# Reading side-chain substitutions in a minibinder against a DUF1798 protein

The surface this binder covers combines helices, where phenylalanine and valine lie among charged and polar side chains, with neighboring loops. It belongs to the DUF1798 domain-containing protein of Peribacillus deserti, and the 65-residue minibinder meets it with two helices. All structures and binding effects here come from computation, not measurement.

Target sequence: MENRRNRLIQSTEELLELTDQIETIFNQVKEDKQERDFFEEVRPFAEAAKTLTDQWMELALEYVREENPKHIYKEQIEQAGELISTCSVQAFFPSTSLKRFKNQLQSIRYTLQAILLHIKDR

Starting binder: SAYEIKRNMAKWIAQTIIMAENGDDADDPEQIELDARTKRQLRAVLKELGGIKYSDFVKEVKAQQ

A model of the two together, with the target as the first chain:
């Protein structure tokens, strides 16, 4: 029980760091508009992001199922996971909409921070 | 599966293209060049997935919206 909560905290903090990294990539790509190689750069990053996200989602869905935290739902967890994966690819393309991408990152951070708040407050 | 992961990546690239086509800047020469680069990358990914036709794949993604 405590070990599972600690693993979820660590995993959620890792995804917040990943989200910051995704935003950094997006800002650099949007500014320099240089094409990134899909197979050498985009794909390896997106696959690593997917691995971390899947590990997190398993822990987060288990937490929701077993502890039924108030105002945190299965659908939010699934949406955040999909958005992280989507953003991890889209960040490398200068044609990506600035407004929509920033809104997606805000949605991701909201869900991750809500989980951390609930775990730490009990 | 590895195939499904790569296909989802192709889907996310296609969504970027579709959003750019519907955006306010669609006729801007700089945006047109950036969109062309994105399209070339999607074609390369679709070739790796077994030669999926670009037009068929984009039509499929549009239908899912």

Binder helix 1 lies across target Phe38, Arg43, Thr86 and Val89, while helix 2 follows the target loops around Lys33 and Ser95. Each mutant is made from, and compared with, the best binder so far, called the working design.

## 1. Ile13Met

With Ile13Met, predicted binding goes down. In binder helix 1, Ile13 rests against target Phe38 and Phe93. The mutant cannot be placed reliably, so its contacts offer no explanation. Isoleucine stays.

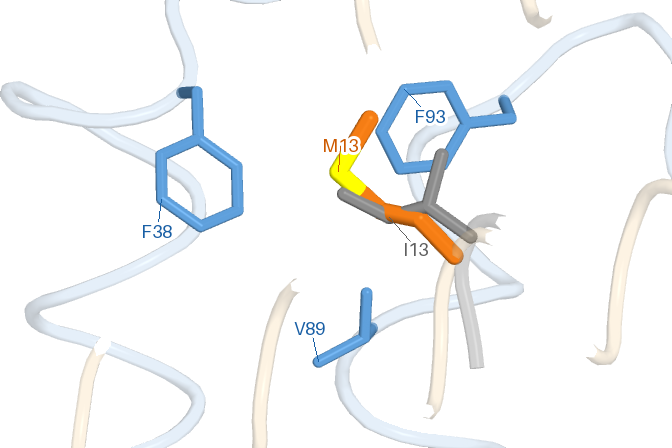
Ile13Met, with the old side chain in gray, the new one in orange, and target Phe38, Val89 and Phe93 in blue. Here and below, any dashes link polar atoms that lie close in one sampled model; the text goes by what most predictions agree on, which may be fewer bonds.

## 2. Gln41Trp

Computationally, the Gln41Trp mutant binds less favorably than the working design. Gln41, in binder helix 2, hydrogen-bonds to target Glu35 and the Arg36 backbone and touches Phe93. Tryptophan may be too bulky here, though there is no dependable model to confirm it. Glutamine stays.

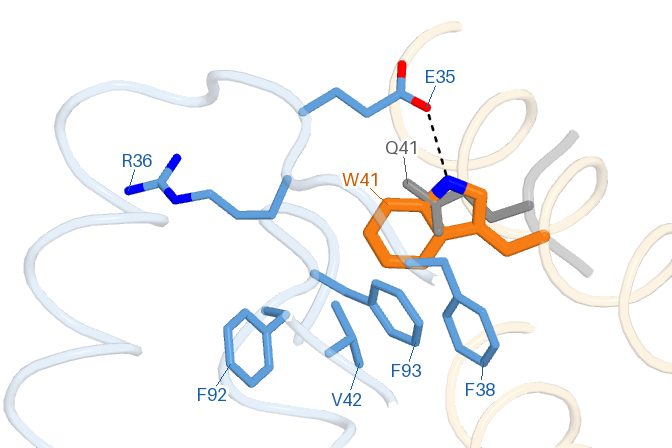
Gln41Trp beside target Glu35, Arg36, Phe38 and Phe93.

## 3. Trp12Ala

With Trp12Ala in place, predicted binding is far stronger. In binder helix 1, tryptophan hydrogen-bonds to target Glu82 and Thr86 and covers Ser85, Thr86 and Val89. Alanine still touches Thr86 and Val89, and its backbone bonds to target Gln90. Binder Thr16 gains a hydrogen bond to target Thr96, although the salt bridge from binder Glu30 to target Lys33 is lost.

Removing the large ring plausibly lets the helix settle better against the target. Trp12Ala enters the working design.

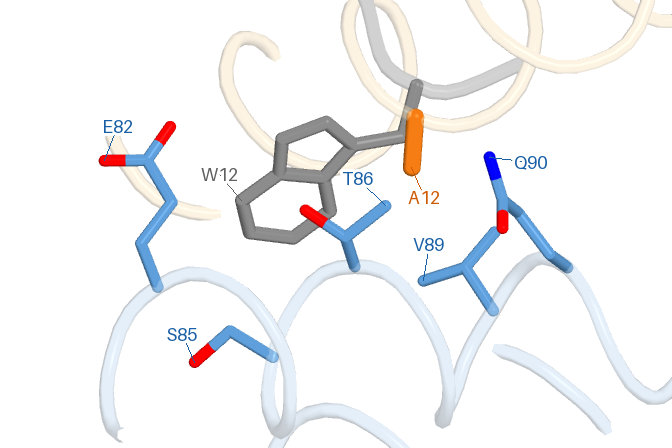
Trp12Ala beside target Glu82, Ser85, Thr86, Val89 and Gln90.

## 4. Leu34Ala

Consider Leu34Ala: predicted affinity is sharply lowered. Leu34, in binder helix 2, nestles against target loop residues Lys33, Pro94 and Ser95. Alanine gives up that packing, and new hydrogen bonds to Ser95, from its backbone and from binder Asp35, apparently cannot compensate. Leucine stays.

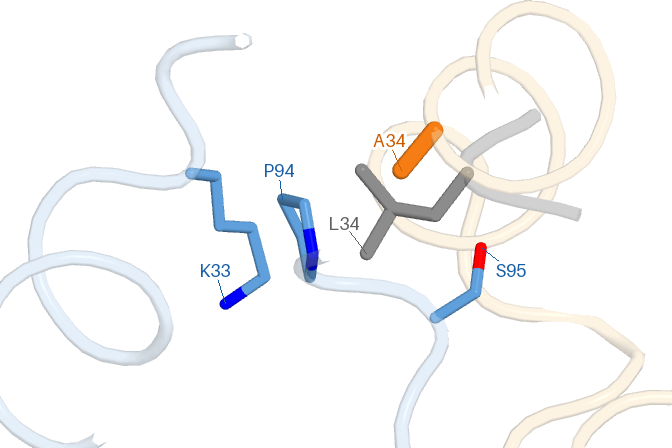
Leu34Ala beside target Lys33, Pro94 and Ser95.

## 5. Ala12Lys

Predicted binding falls with Ala12Lys. Lysine retains alanine's contacts and adds a salt bridge to target Glu82 and a hydrogen bond to Thr86. However, binder Lys11 loses its own bridge to Glu82, so the new charge pair may merely replace an existing one. Alanine stays.

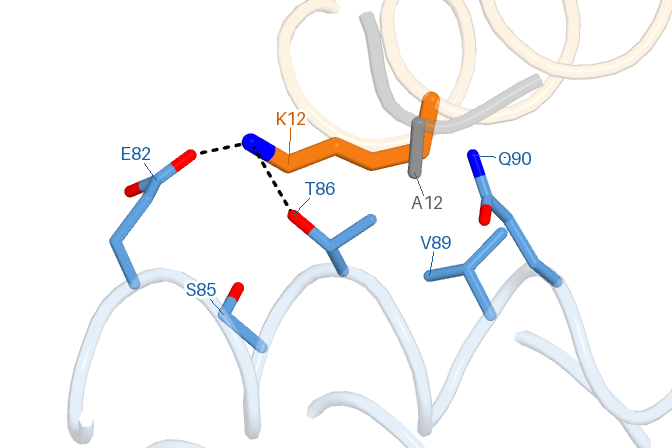
Ala12Lys beside target Glu82, Thr86, Val89 and Gln90.

## 6. Ala12Thr

In the computation, the Ala12Thr mutant binds far less favorably. Threonine still touches target Thr86 and Val89, but the backbone bond to Gln90 disappears, as does the bond from binder Thr16 to target Thr96. Branching close to the backbone may disturb how the helix sits. The substitution is dropped.

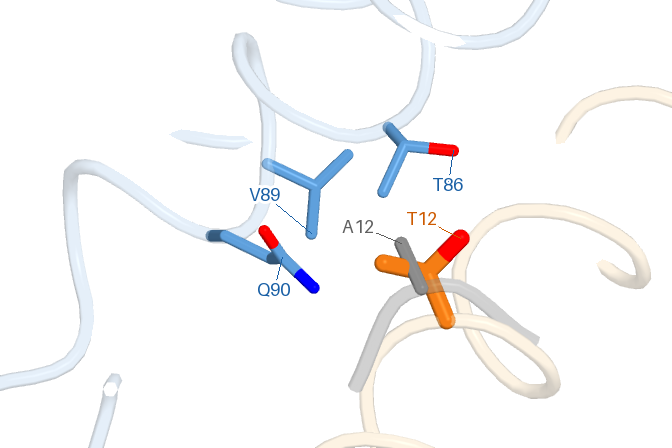
Ala12Thr beside target Thr86, Val89 and Gln90.

## 7. Met9Leu

With Met9Leu in place, modelled binding is far weaker. From binder helix 1, Met9 reaches target Phe38, Val42, Arg43, Ala46 and Val89, whereas leucine reaches only Phe38 and Arg43. Both side chains are hydrophobic, but this site seems to need methionine's length and flexibility. Methionine stays.

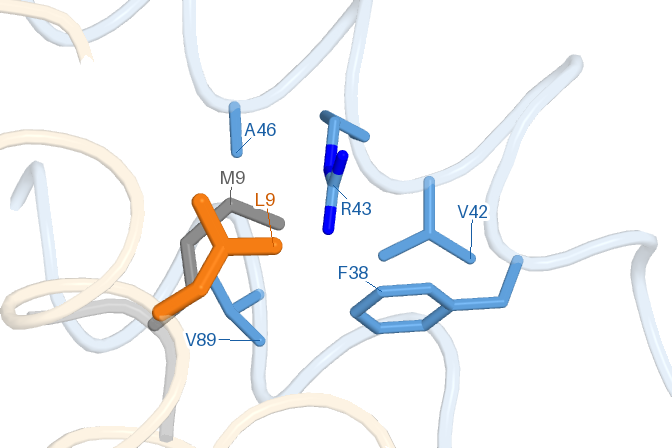
Met9Leu among target Phe38, Val42, Arg43, Ala46 and Val89.

## 8. Ala12Ser

Take Ala12Ser: computed affinity is lowered. Serine keeps alanine's contacts with target Thr86, Val89 and Gln90, so these do not explain the result. Its weaker helix preference, or the cost of burying a hydroxyl, could contribute. Alanine stays.

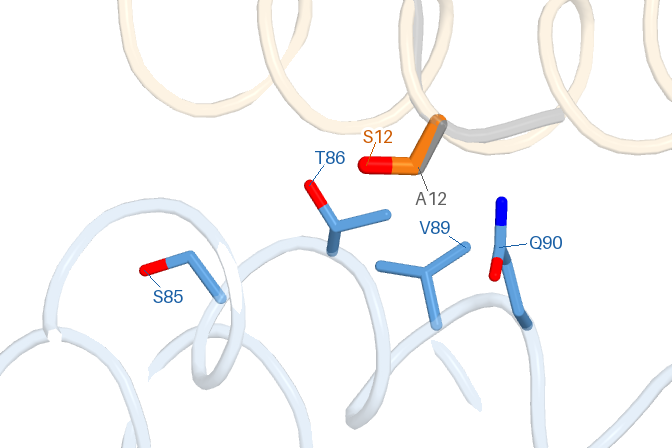
Ala12Ser beside target Ser85, Thr86, Val89 and Gln90.

## 9. Leu34Phe

With Leu34Phe, predicted binding goes up. Phenylalanine preserves leucine's packing against target Lys33, Pro94 and Ser95 and adds a backbone hydrogen bond to Ser95. Binder Asp35 also bonds to that serine, and binder Gln41 to target Glu35.

Alanine at this position gains the same Ser95 bonds but sacrifices the packing, which suggests that the ring helps by allowing both. Leu34Phe joins Trp12Ala in the working design.

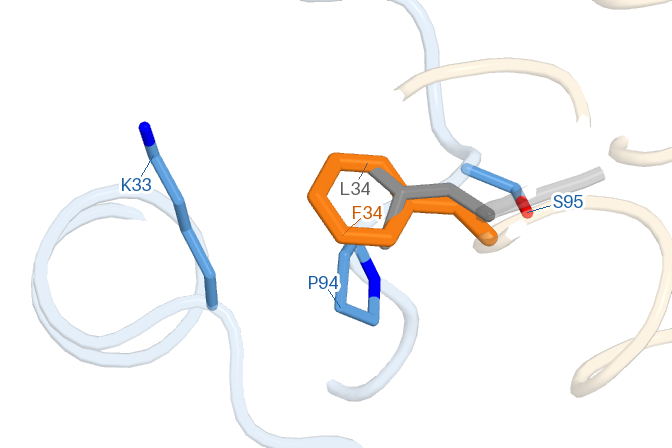
Leu34Phe beside target Lys33, Pro94 and Ser95.

## 10. Gln31His

Computationally, the binder carrying Gln31His binds much less favorably. Gln31, in binder helix 2, hydrogen-bonds to the backbone of target Ser95, while histidine finds no lasting partner. Binder Phe34 and Asp35 also lose their backbone bonds to Ser95, suggesting an interdependent network. Glutamine stays.

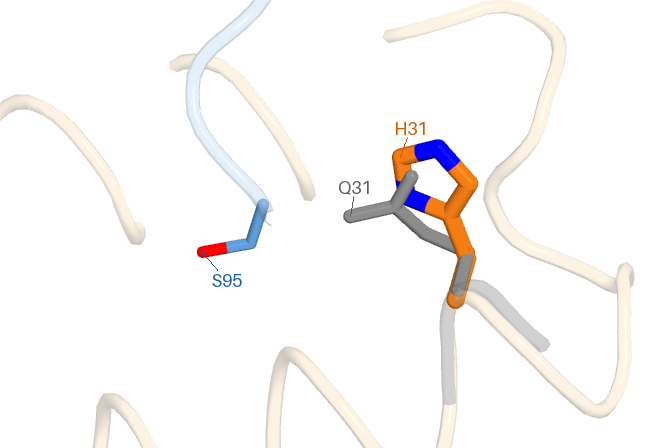
Gln31His near target Ser95.

## 11. Glu30Asp

With Glu30Asp in place, binding is predicted to be much weaker. In the working design, Glu30 of helix 2 lies along target Lys33 and forms a salt bridge with it. Aspartate has the same charge but only grazes the lysine, probably because it is one carbon shorter. Binder Phe34 and Asp35 also lose their bonds to target Ser95. Glutamate stays.

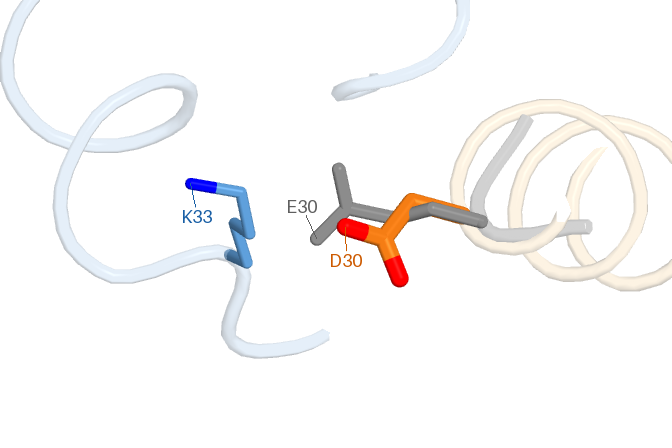
Glu30Asp near target Lys33.

## 12. Met9Leu with Phe34 present

Consider Met9Leu again, now alongside binder Phe34: predicted affinity is greatly lowered. Leucine holds target Phe38 and Arg43 but loses Ala46, Glu47 and Val89, and binder Ala12 again loses its bond to target Gln90. New contacts from binder Ile5, Asn8 and Gln15 do not appear to make up for the shorter reach. Methionine stays.

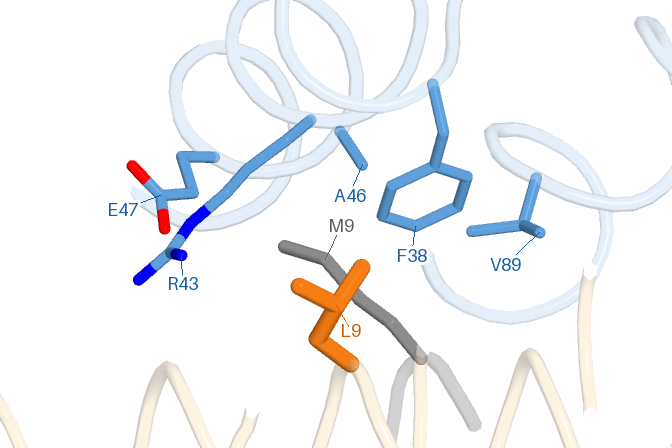
Met9Leu among target Phe38, Arg43, Ala46, Glu47 and Val89.

## 13. Phe34Ser

Modelled binding drops steeply with Phe34Ser. Serine hydrogen-bonds to target Ser95 but loses the ring's packing against Lys33, Pro94 and Ser95. Binder Gln31 and Arg37 also lose bonds to the target backbone. As with alanine, a small side chain seems to leave these loops poorly covered. Phenylalanine stays.

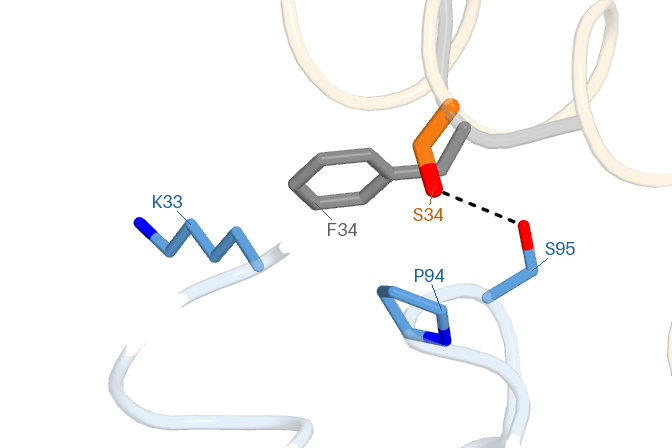
Phe34Ser beside target Lys33, Pro94 and Ser95.

## 14. Glu30Gly

The Glu30Gly mutant is computed to bind far less favorably. Without a side chain, the position loses both its packing and its salt bridge with target Lys33, and glycine may also loosen the helix. Together with the aspartate result, this suggests that reaching the lysine matters. Glutamate stays.

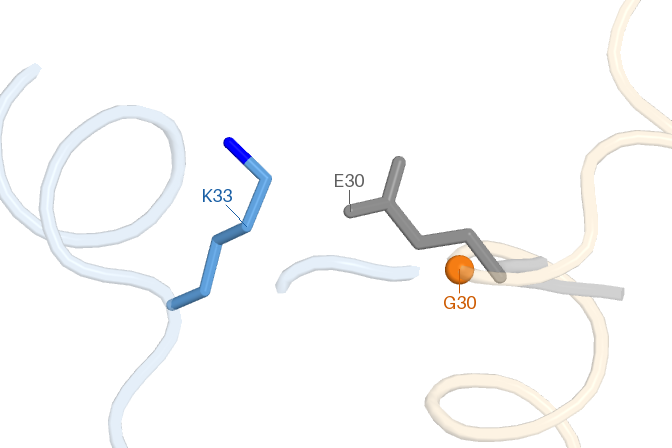
Glu30Gly near target Lys33.

## 15. Ala12Pro

With Ala12Pro in place, expected binding is far weaker. The position keeps its contacts with target Thr86, Val89 and Gln90, but binder Met9 loses touch with Val89, and binder Phe34 and Asp35 lose backbone bonds to target Ser95. Proline lacks the amide hydrogen a helix relies on, so it may distort helix 1. Alanine stays.

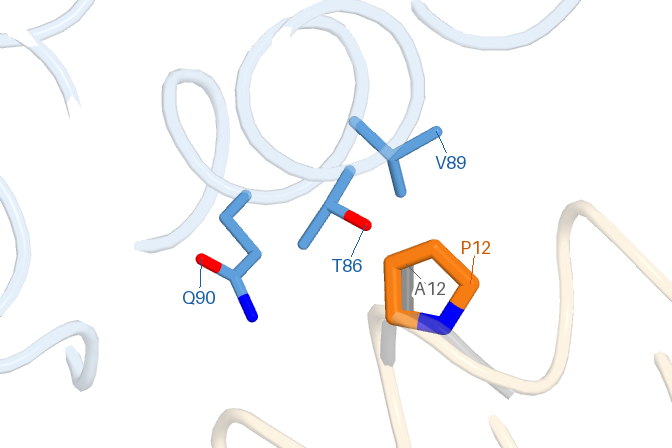
Ala12Pro beside target Thr86, Val89 and Gln90.

## 16. Lys6Leu

Consider Lys6Leu: predicted affinity is raised. Lys6, in binder helix 1, lies against target Arg43, bringing positive charges together. Leucine keeps that contact without the charge and also reaches target Phe38.

Less repulsion and more hydrophobic packing probably outweigh the losses, which include the salt bridge from binder Glu48 to target Arg43. Lys6Leu is carried forward.

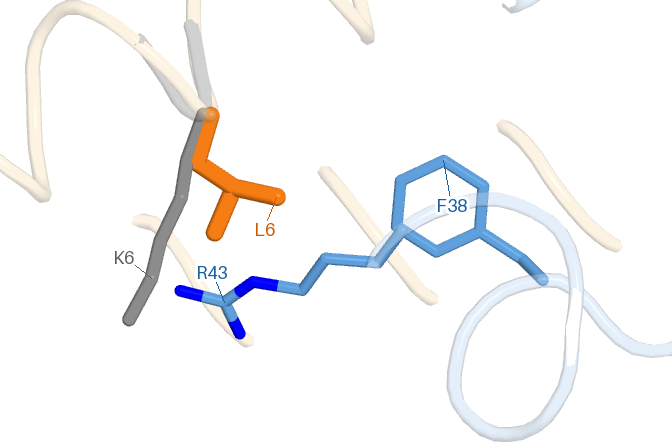
Lys6Leu beside target Phe38 and Arg43.

## 17. Gln41Asp

With Gln41Asp, predicted binding stays about level. Binder Gln41 hydrogen-bonds to target Glu35 and the backbones of Arg36 and Phe38. Aspartate loses these bonds and brings a like charge near Glu35, though it still touches target Phe93. The contacts do not explain why this is tolerated. With no gain, glutamine stays.

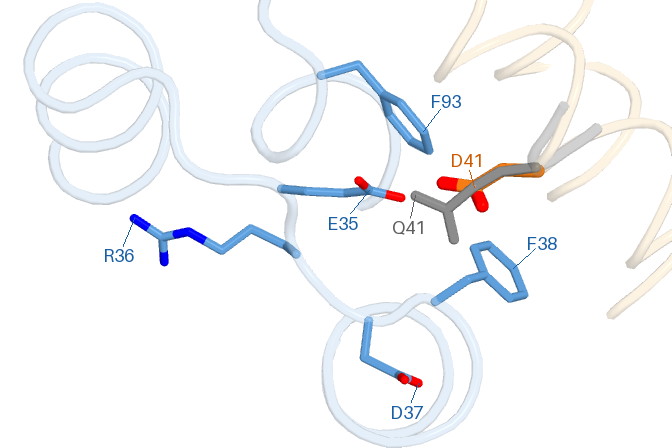
Gln41Asp beside target Glu35, Arg36, Phe38 and Phe93.

## 18. Arg40His

Computationally, the Arg40His mutant binds comparably to the working design. Neither side chain engages the target consistently from this spot in binder helix 2, which may explain the tolerance, although binder Thr16 loses its bond to target Gln90. Arginine stays.

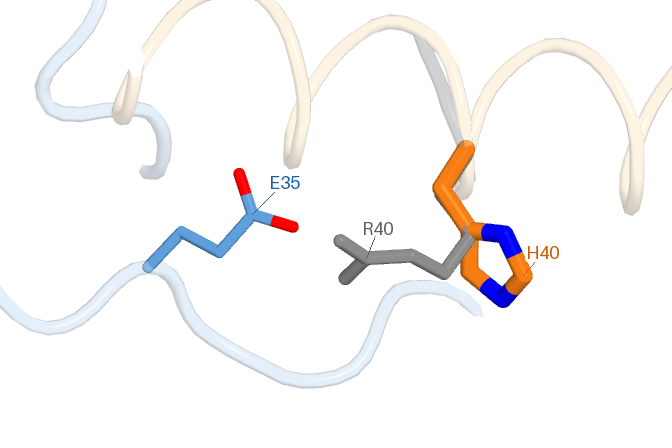
Arg40His with target Glu35.

## The resulting design and what the target favors

The best design overall is Lys6Leu/Trp12Ala/Leu34Phe. Its interface is modelled with confidence, and its predicted binding is far better than that of the starting binder.

Final binder: SAYEILRNMAKAIAQTIIMAENGDDADDPEQIEFDARTKRQLRAVLKELGGIKYSDFVKEVKAQQ

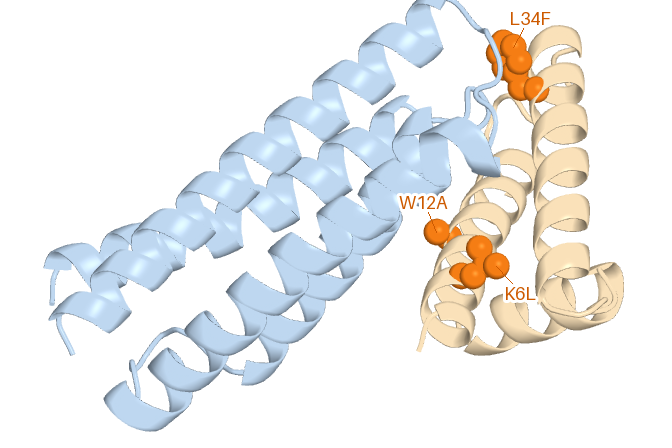
The final complex, with the target in pale blue, the binder in pale orange, and the Lys6Leu/Trp12Ala/Leu34Phe side chains as orange spheres.

On binder helix 1, the predictions favor nonpolar side chains of particular shapes: leucine at position 6 beside target Arg43, long, flexible methionine at 9 spanning target Phe38 and Val89, and isoleucine over methionine at 13. At 12, alanine beats every alternative tried, whether bulky, charged, hydroxyl-bearing or helix-breaking, even those that add polar contacts.

On binder helix 2, they favor a firm hold on the target loops: glutamate at 30 to reach target Lys33, glutamine at 31 to bond with the target Ser95 backbone, and a large hydrophobic residue at 34, with phenylalanine ahead of leucine. Binder position 40 tolerates histidine, and 41 tolerates aspartate but not tryptophan. For strong predicted binding, avoid lysine at binder position 6, departures from alanine at 12, and shorter side chains at 9, 30 and 34, even when the substitution looks conservative.